The target is the bacterial molybdenum cofactor biosynthesis protein MoaD.

Target sequence: MPTFRIPTPLRPYSGGNSQVQVSGDTVGDALDDLTGRYPELRQHLYDGHQLRNFVNIYLNQEDIRYGEGVATTVEEDDTLMIVPSIAGG

Starting nanobody, numbered sequentially along the chain: EVQLVESGGGLVQPGGSLRLSCAASGFTFEDYYMSWVRQAPGKGLEWIGEIFEEGFLAYNPSLKSLVTISRDNSKNTLYLQMNSLRAEDTATYYCTARDQYPFGDYAIPAYWGQGTTVTVSS

The predicted pose of the binder on its target:
Amino acid sequence: MPTFRIPTPLRPYSGGNSQVQVSGDTVGDALDDLTGRYPELRQHLYDGHQLRNFVNIYLNQEDIRYGEGVATTVEEDDTLMIVPSIAGG
Amino acid sequence: EVQLVESGGGLVQPGGSLRLSCAASGFTFEDYYMSWVRQAPGKGLEWIGEIFEEGFLAYNPSLKSLVTISRDNSKNTLYLQMNSLRAEDTATYYCTARDQYPFGDYAIPAYWGQGTTVTVSS
């Protein structure tokens, strides 16, 4: 099962967990599983149906925007990391 | 105050290796995300990678096979190991730091060192 790593400021909204195992075949599916289990977390990641523009997702240390975005395929042992975008840098 | 001081730059032959250091002070090291950015002469800034809490790393995919970022929390020092250097790796290399708090859409301040220059000759 792929694993989301949750940044410290968001851990209160994921039940205090620094890591959450998720299911899904794509980054988008994994996000749906994560935010379905933690609705409070969803409010911080999404503006309606779209990820907020300051939310970056890294799959195995690489920004998914260099791949296929939320359609990017995830594998069983993959690590997904949620981070804020770097403003100005 | 936040201070970032890069060192370890210099002249290196193609195919060589170099390790850069960034000594940080004025903040709790693990409360900041730290990154490396470079600027080749006459070019724009190129993000190399960033280290986050608990040692998690993100890299520019075009550079991932050439570089390794690490840190030593006991010395408040960030490292960039570069291998198989090429002429196009000639650049000024900057260390940056940004606060992991708060998580939001306002600008996150980035502190920058003055840079250390790497020249890969011929």

All structures and outcomes here are computed predictions, and none has been checked by experiment.

What does E54G, in the binder's CDR2 loop, do to the starting design? Predicted affinity stays about level. The starting design has no reliable placement on MoaD, and in the variant Gly54 only grazes target Arg5. Removing the acidic side chain brings no evident advantage, so the starting design remains the incumbent, the best so far.

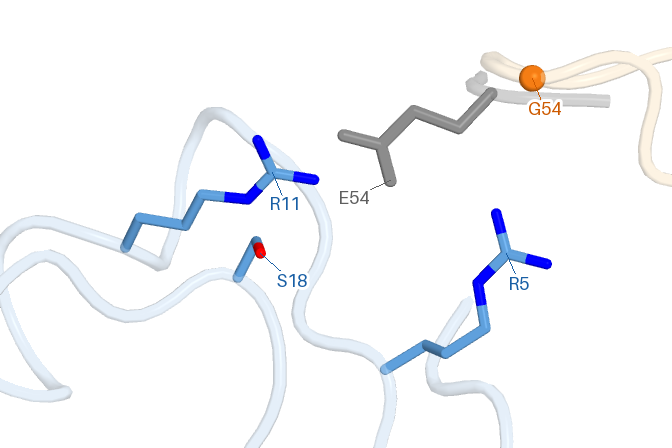
E54G near target Arg5, Arg11 and Ser18, with the old side chain in gray, the new in orange and target residues in blue. Only one of the repeated predictions is pictured each time, with dashes for its possible hydrogen bonds; only those that persist from model to model count as bonds in the text.

How does a small polar side chain fare at the same position, with E54S? The variant is a poorer predicted binder and is dropped. Neither it nor the incumbent settles into a dependable pose, so contacts cannot explain why serine does worse.

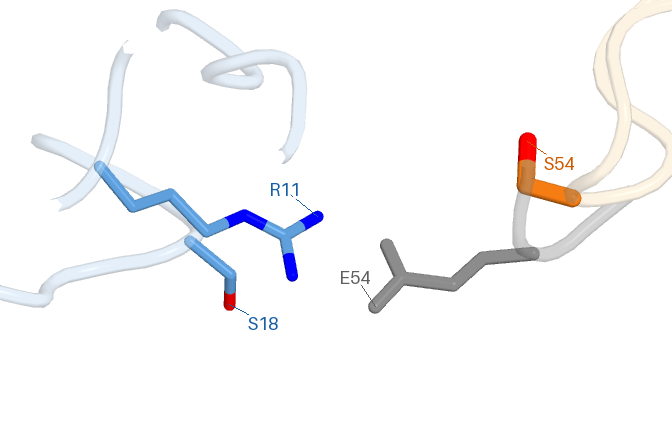
E54S with target Arg11 and Ser18.

What follows from F56Y and L57V, further along CDR2? Predicted affinity falls. One mutation adds a hydroxyl to an aromatic ring and the other shortens an aliphatic side chain, but the complex remains too uncertain to assign the loss to either. The incumbent stays.

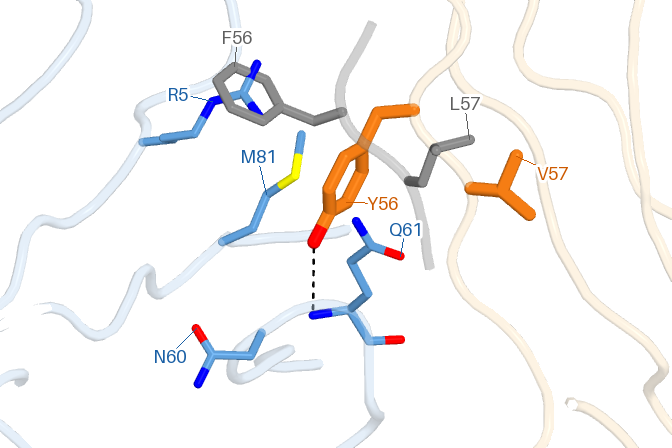
F56Y and L57V with target Arg5, Asn60, Gln61 and Met81.

What happens when D105P puts a proline into CDR3? Predicted affinity rises, and this variant becomes the incumbent. The binder now has a defined pose, in which Pro105 rests against Phe54 in a target loop. A nonpolar ring plausibly suits that aromatic neighbor better than a charged aspartate does, and proline may also steady CDR3 by restricting its backbone.

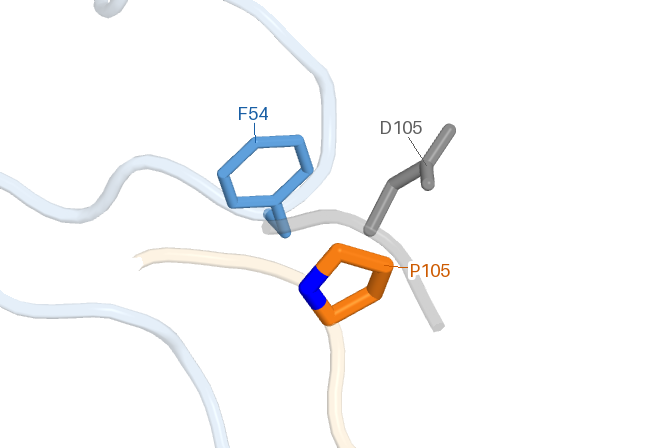
D105P beside target Phe54.

How does proline fare in CDR2, with F56P? The result is a far poorer predicted binder, and it is discarded. In the incumbent, binder Phe56 lies against Arg5, Tyr58, Thr79 and Met81 on the target's strands, whereas the variant cannot be placed reliably. Proline probably covers too little of this surface, and its constrained backbone may distort the loop.

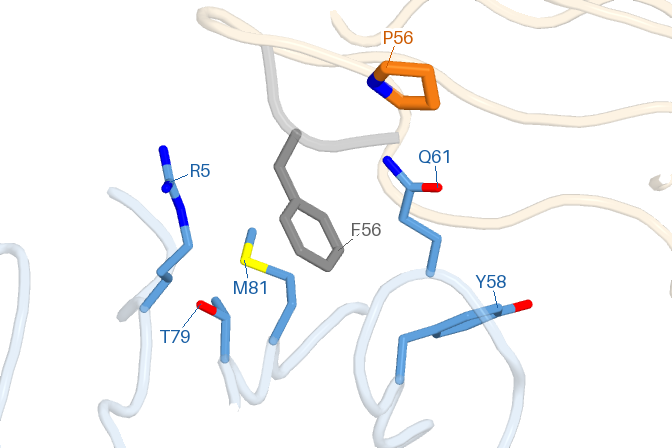
F56P laid onto the incumbent's pose, with target Arg5, Tyr58, Gln61, Thr79 and Met81.

What comes of pairing F56W in CDR2 with A107S in CDR3? Predicted affinity rises sharply, and both mutations are carried forward. Trp56 keeps the contacts with target Arg5 and Met81 while trading Tyr58 and Thr79 for Ile6. Ser107 brushes target Ser85, Ile86 and Ala87, where alanine has no consistent partner.

The wider interface shifts too. Binder Glu53, Pro61 and Lys64 now meet target Thr8, Glu62 and Gln61, respectively, while binder Arg98 and Tyr106 stop pressing on target Pro84 and binder Tyr101 leaves target Thr8. The larger indole ring may seat CDR2 better, but this round cannot divide the credit between the mutations.

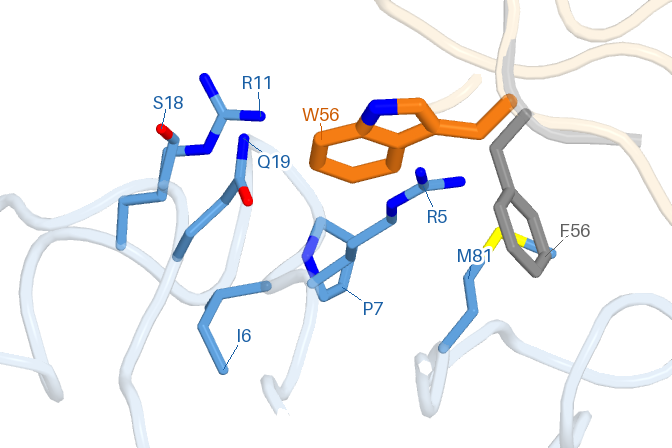
F56W among target Arg5, Ile6, Pro7, Arg11 and Met81.

What do E53D in CDR2 and P105F in CDR3 do together? Predicted affinity falls steeply, leaving the incumbent in place. Its Glu53 hydrogen-bonds to target Thr8, including that residue's backbone, and its Pro105 sits against target Phe54. The variant has no trustworthy pose. Aspartate may be too short to reach as glutamate does, although the loss of proline could also contribute.

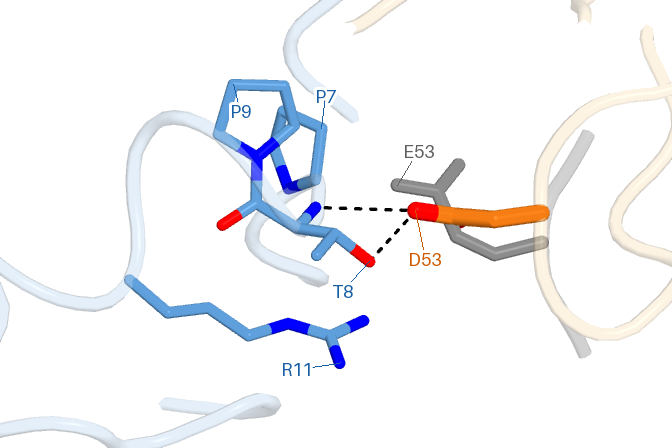
E53D with target Pro7, Thr8, Pro9 and Arg11.

What if W56F and P105D restore the starting residues at those positions? This is a much poorer predicted binder and is not kept. Phe56 touches target Arg5, Tyr58 and Met81 but not Ile6, and Asp105 still lies against target Phe54, now placing a charge beside the ring. Binder Glu53, Pro61 and Lys64 lose their recently acquired packing.

New contacts do not compensate: binder Trp47 meets target Ile86, binder Arg98 meets target Pro84, and binder Glu53 forms a salt bridge with target Arg11. Still, this variant differs from the start only by A107S and has a defined pose, which suggests that Ser107 helps position the binder.

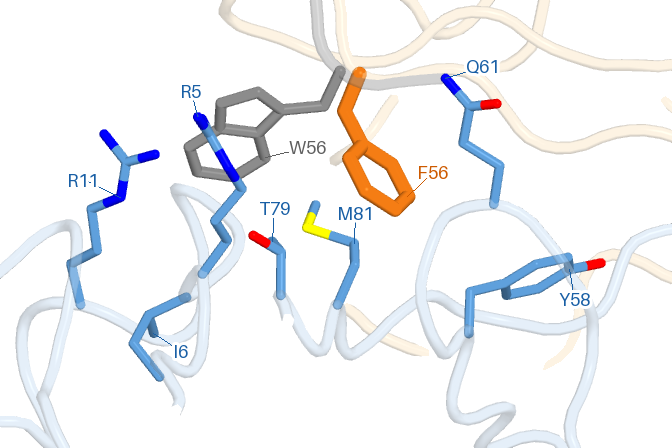
W56F with target Arg5, Ile6, Tyr58, Thr79 and Met81.

How does the binder respond to Y33M in CDR1 with Q100H in CDR3? Its predicted affinity drops a long way, so neither mutation stays. In the incumbent, Tyr33 leans on target Pro84 and Gln100 hydrogen-bonds to target Thr8, while the variant's placement is uncertain. Methionine lacks a flat ring to lay against proline, and histidine presents its polar atoms differently from glutamine, so either change could be responsible.

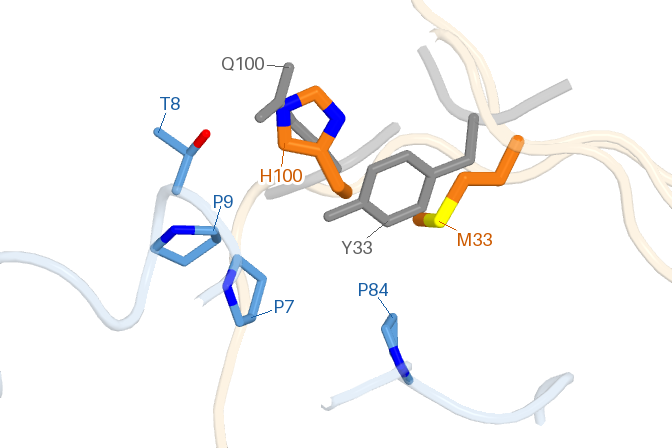
Y33M and Q100H with target Pro7, Thr8, Pro9 and Pro84.

What is the effect of the neighboring CDR3 mutations G104S and P105F? Predicted affinity falls, and the incumbent holds. Gly104 lightly touches target Phe54 and Pro84, whereas Ser104 grazes only Phe54. Phe105 keeps proline's contact with target Phe54 and adds Pro84. Binder Tyr106 also reaches target Phe54, but binder Glu53 loses its packing against target Thr8. The added contacts may come at the cost of a loop shape that glycine and proline support.

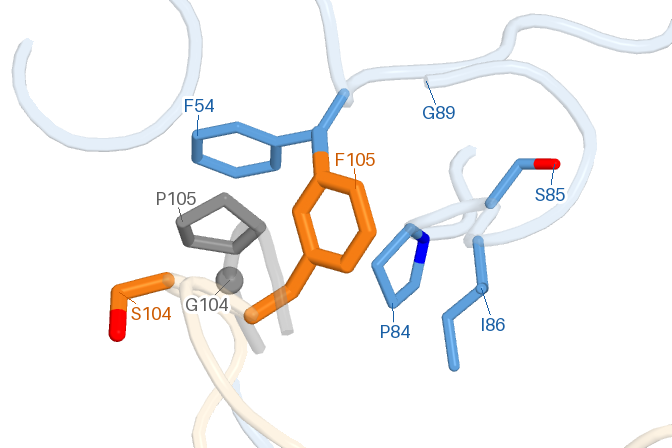
G104S and P105F with target Phe54, Pro84, Ser85 and Ile86.

Where do W56M and P105Y take the design? They make it a far poorer predicted binder and are set aside. Trp56 covers target Arg5, Ile6 and Met81 and Pro105 meets target Phe54, but with methionine and tyrosine no clear binding arrangement emerges. Both mutations replace a rigid shape with a more mobile one, which may loosen the fit, though their separate effects are unknown.

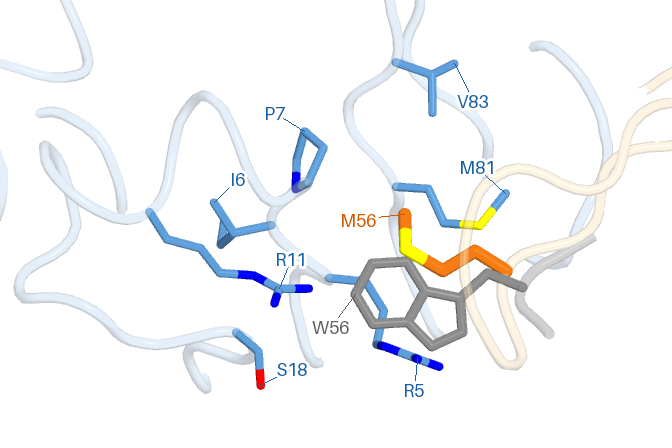
W56M with target Arg5, Ile6, Pro7, Met81 and Val83.

What about E54D in CDR2 together with P102Y in CDR3? The pair gives a better predicted binder, which becomes the incumbent. Glu54 forms a salt bridge with target Arg11, in a helix, while the shorter Asp54 pairs with target Arg5, on a strand. Tyr102 skims target Pro9 and Pro84, where Pro102 makes no lasting contact.

Elsewhere, binder Trp56, Tyr101 and Ile108 gain packing against target Thr79, Thr8 and Ala87, respectively. Binder Tyr33 leaves target Pro84, and binder Glu53 gives up its hydrogen bonds to target Thr8. The gain may come from this broader resettling, and neither mutation can be credited alone.

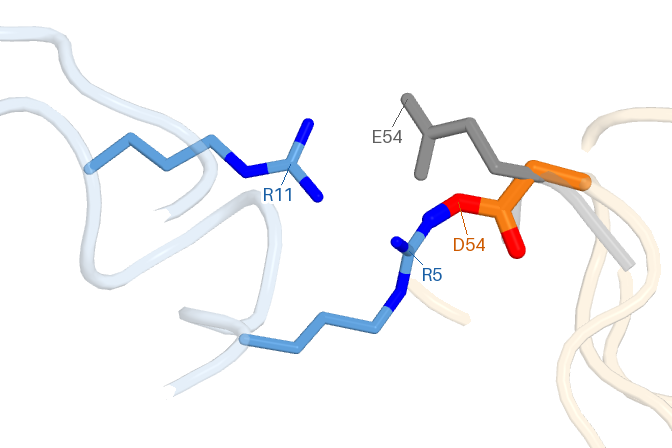
E54D with target Arg5 and Arg11.

How do Y59N in CDR2 and G104F in CDR3 compare with this incumbent? Predicted affinity falls heavily, and both are dropped. Tyr59 packs against target Gln61 and shares a backbone hydrogen bond with it, while Gly104 lies just within reach of target Phe54 and Pro84. The variant lacks a credible pose. Asparagine offers less packing surface, and phenylalanine may crowd a place where the loop needs to be small.

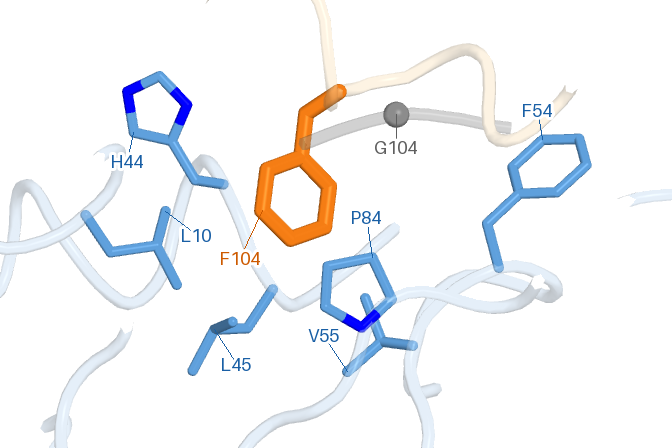
G104F with target Leu10, His44, Leu45, Phe54, Val55 and Pro84.

What does E53D do on its own? Predicted affinity falls sharply, so Glu53 stays. In this incumbent the glutamate makes only glancing contact with target Arg5, Thr8 and Arg11, and aspartate retains just the touch on Thr8. The longer side chain may hold its negative charge nearer the arginines, but such faint contacts do not fully explain so large a loss.

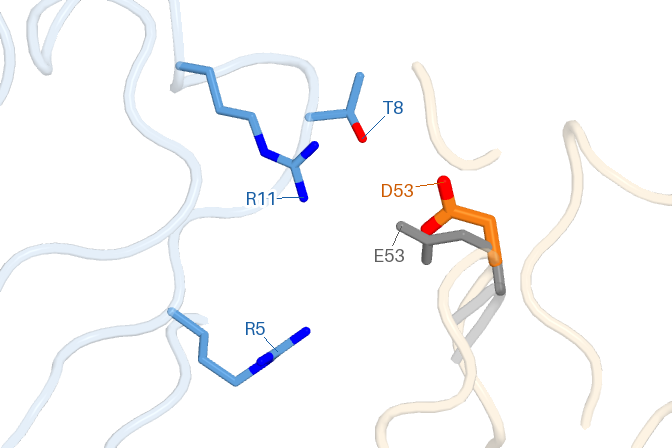
E53D with target Arg5, Thr8 and Arg11.

What happens with L57H and Y59K, both in CDR2? The variant is a much poorer predicted binder and does not advance. His57 contacts target Gln61 as leucine does, and Lys59 preserves the backbone hydrogen bond to that residue but loses tyrosine's packing on it. Binder Ala58 picks up a contact with target Gln61, while framework Lys64 loses both its packing there and its hydrogen bond to the backbone of target Asn60. Backbone pairing alone appears insufficient along this target loop.

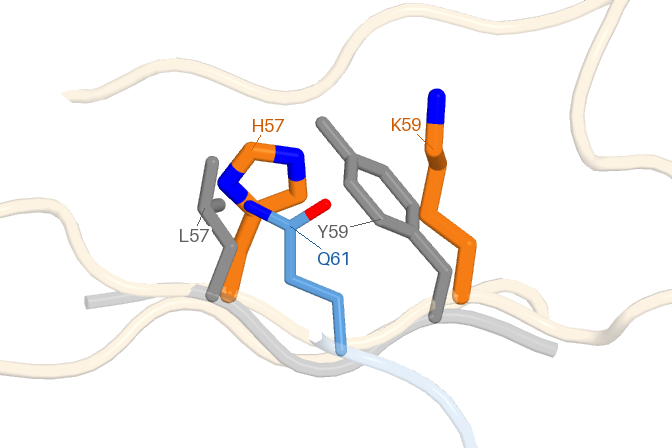
L57H and Y59K beside target Gln61.

How do G104E and S107V play out in CDR3? Predicted affinity drops far below that of the incumbent, which is retained. There, Ser107 nestles against target Pro84 and makes a backbone-to-backbone hydrogen bond with target Ala87, and Gly104 skirts target Phe54 and Pro84. The variant finds no convincing placement. Glutamate would bring charge to a nonpolar patch, and branched valine could disturb the close backbone approach, but the two effects cannot be separated.

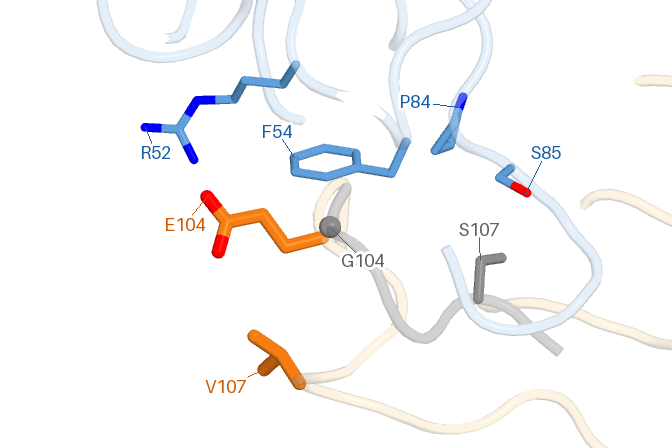
G104E and S107V with target Arg52, Phe54, Pro84 and Ser85.

What results from E50L in CDR2 with F103Q in CDR3? This is a far poorer predicted binder, and the incumbent stands. Glu50 only grazes target Val83, but Phe103 sits in a hydrophobic pocket formed by target Pro7, Pro9, Leu10, Leu45, Phe54, Val55, Ile82 and Pro84. With both mutations the pose becomes unreliable. Polar glutamine is a likely mismatch for that pocket, although a contribution from E50L cannot be excluded.

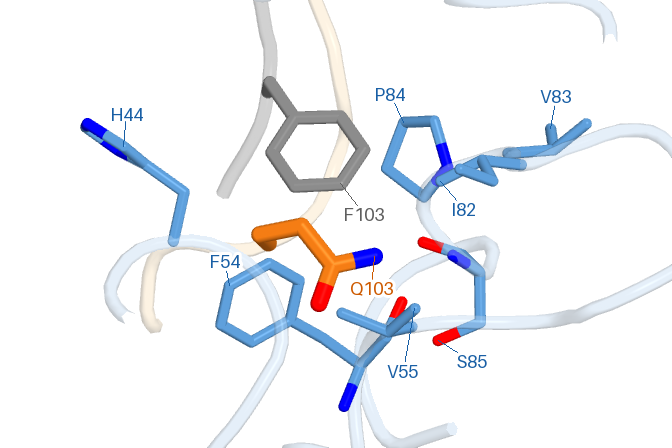
F103Q laid onto the incumbent's pose, with target Phe54, Val55, Ile82, Val83 and Pro84.

The best design overall carries E54D, F56W, P102Y, D105P and A107S. It is a far better predicted binder than the start, and its interface is modelled with confidence.

Final sequence: EVQLVESGGGLVQPGGSLRLSCAASGFTFEDYYMSWVRQAPGKGLEWIGEIFEDGWLAYNPSLKSLVTISRDNSKNTLYLQMNSLRAEDTATYYCTARDQYYFGPYSIPAYWGQGTTVTVSS

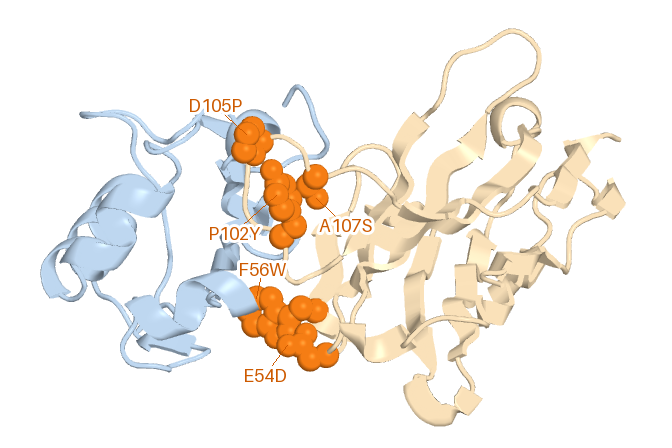
The whole final complex, with the target in pale blue, the binder in pale orange and the side chains that differ from the start as orange spheres.

In CDR3, the predictions favor a binder that fills MoaD's hydrophobic pocket with an aromatic side chain, Phe103, followed by a small Gly104 and a rigid, nonpolar Pro105 against target Phe54. A compact Ser107 pairs its backbone with target Ala87. Binder Gln100 and Arg98 add hydrogen bonds to target Thr8 and the backbone of target Pro84, respectively.

In CDR2, they favor a broad ring, Trp56, over target Arg5, Thr79 and Met81, and acids near the target's arginines: the longer glutamate at binder position 53, and aspartate at 54 to pair with target Arg5. Binder Leu57 and Tyr59 supply packing against target Gln61, supported by a salt bridge from framework Lys64 to target Glu62.

The clearest changes to avoid are proline at binder position 56 and a shortened acid at 53, since each alone greatly lowers predicted affinity. On the less direct evidence of paired mutations, the predictions also disfavor a polar residue at 103, bulk or charge at 104, a large aromatic at 105 and loss of the ring at 59.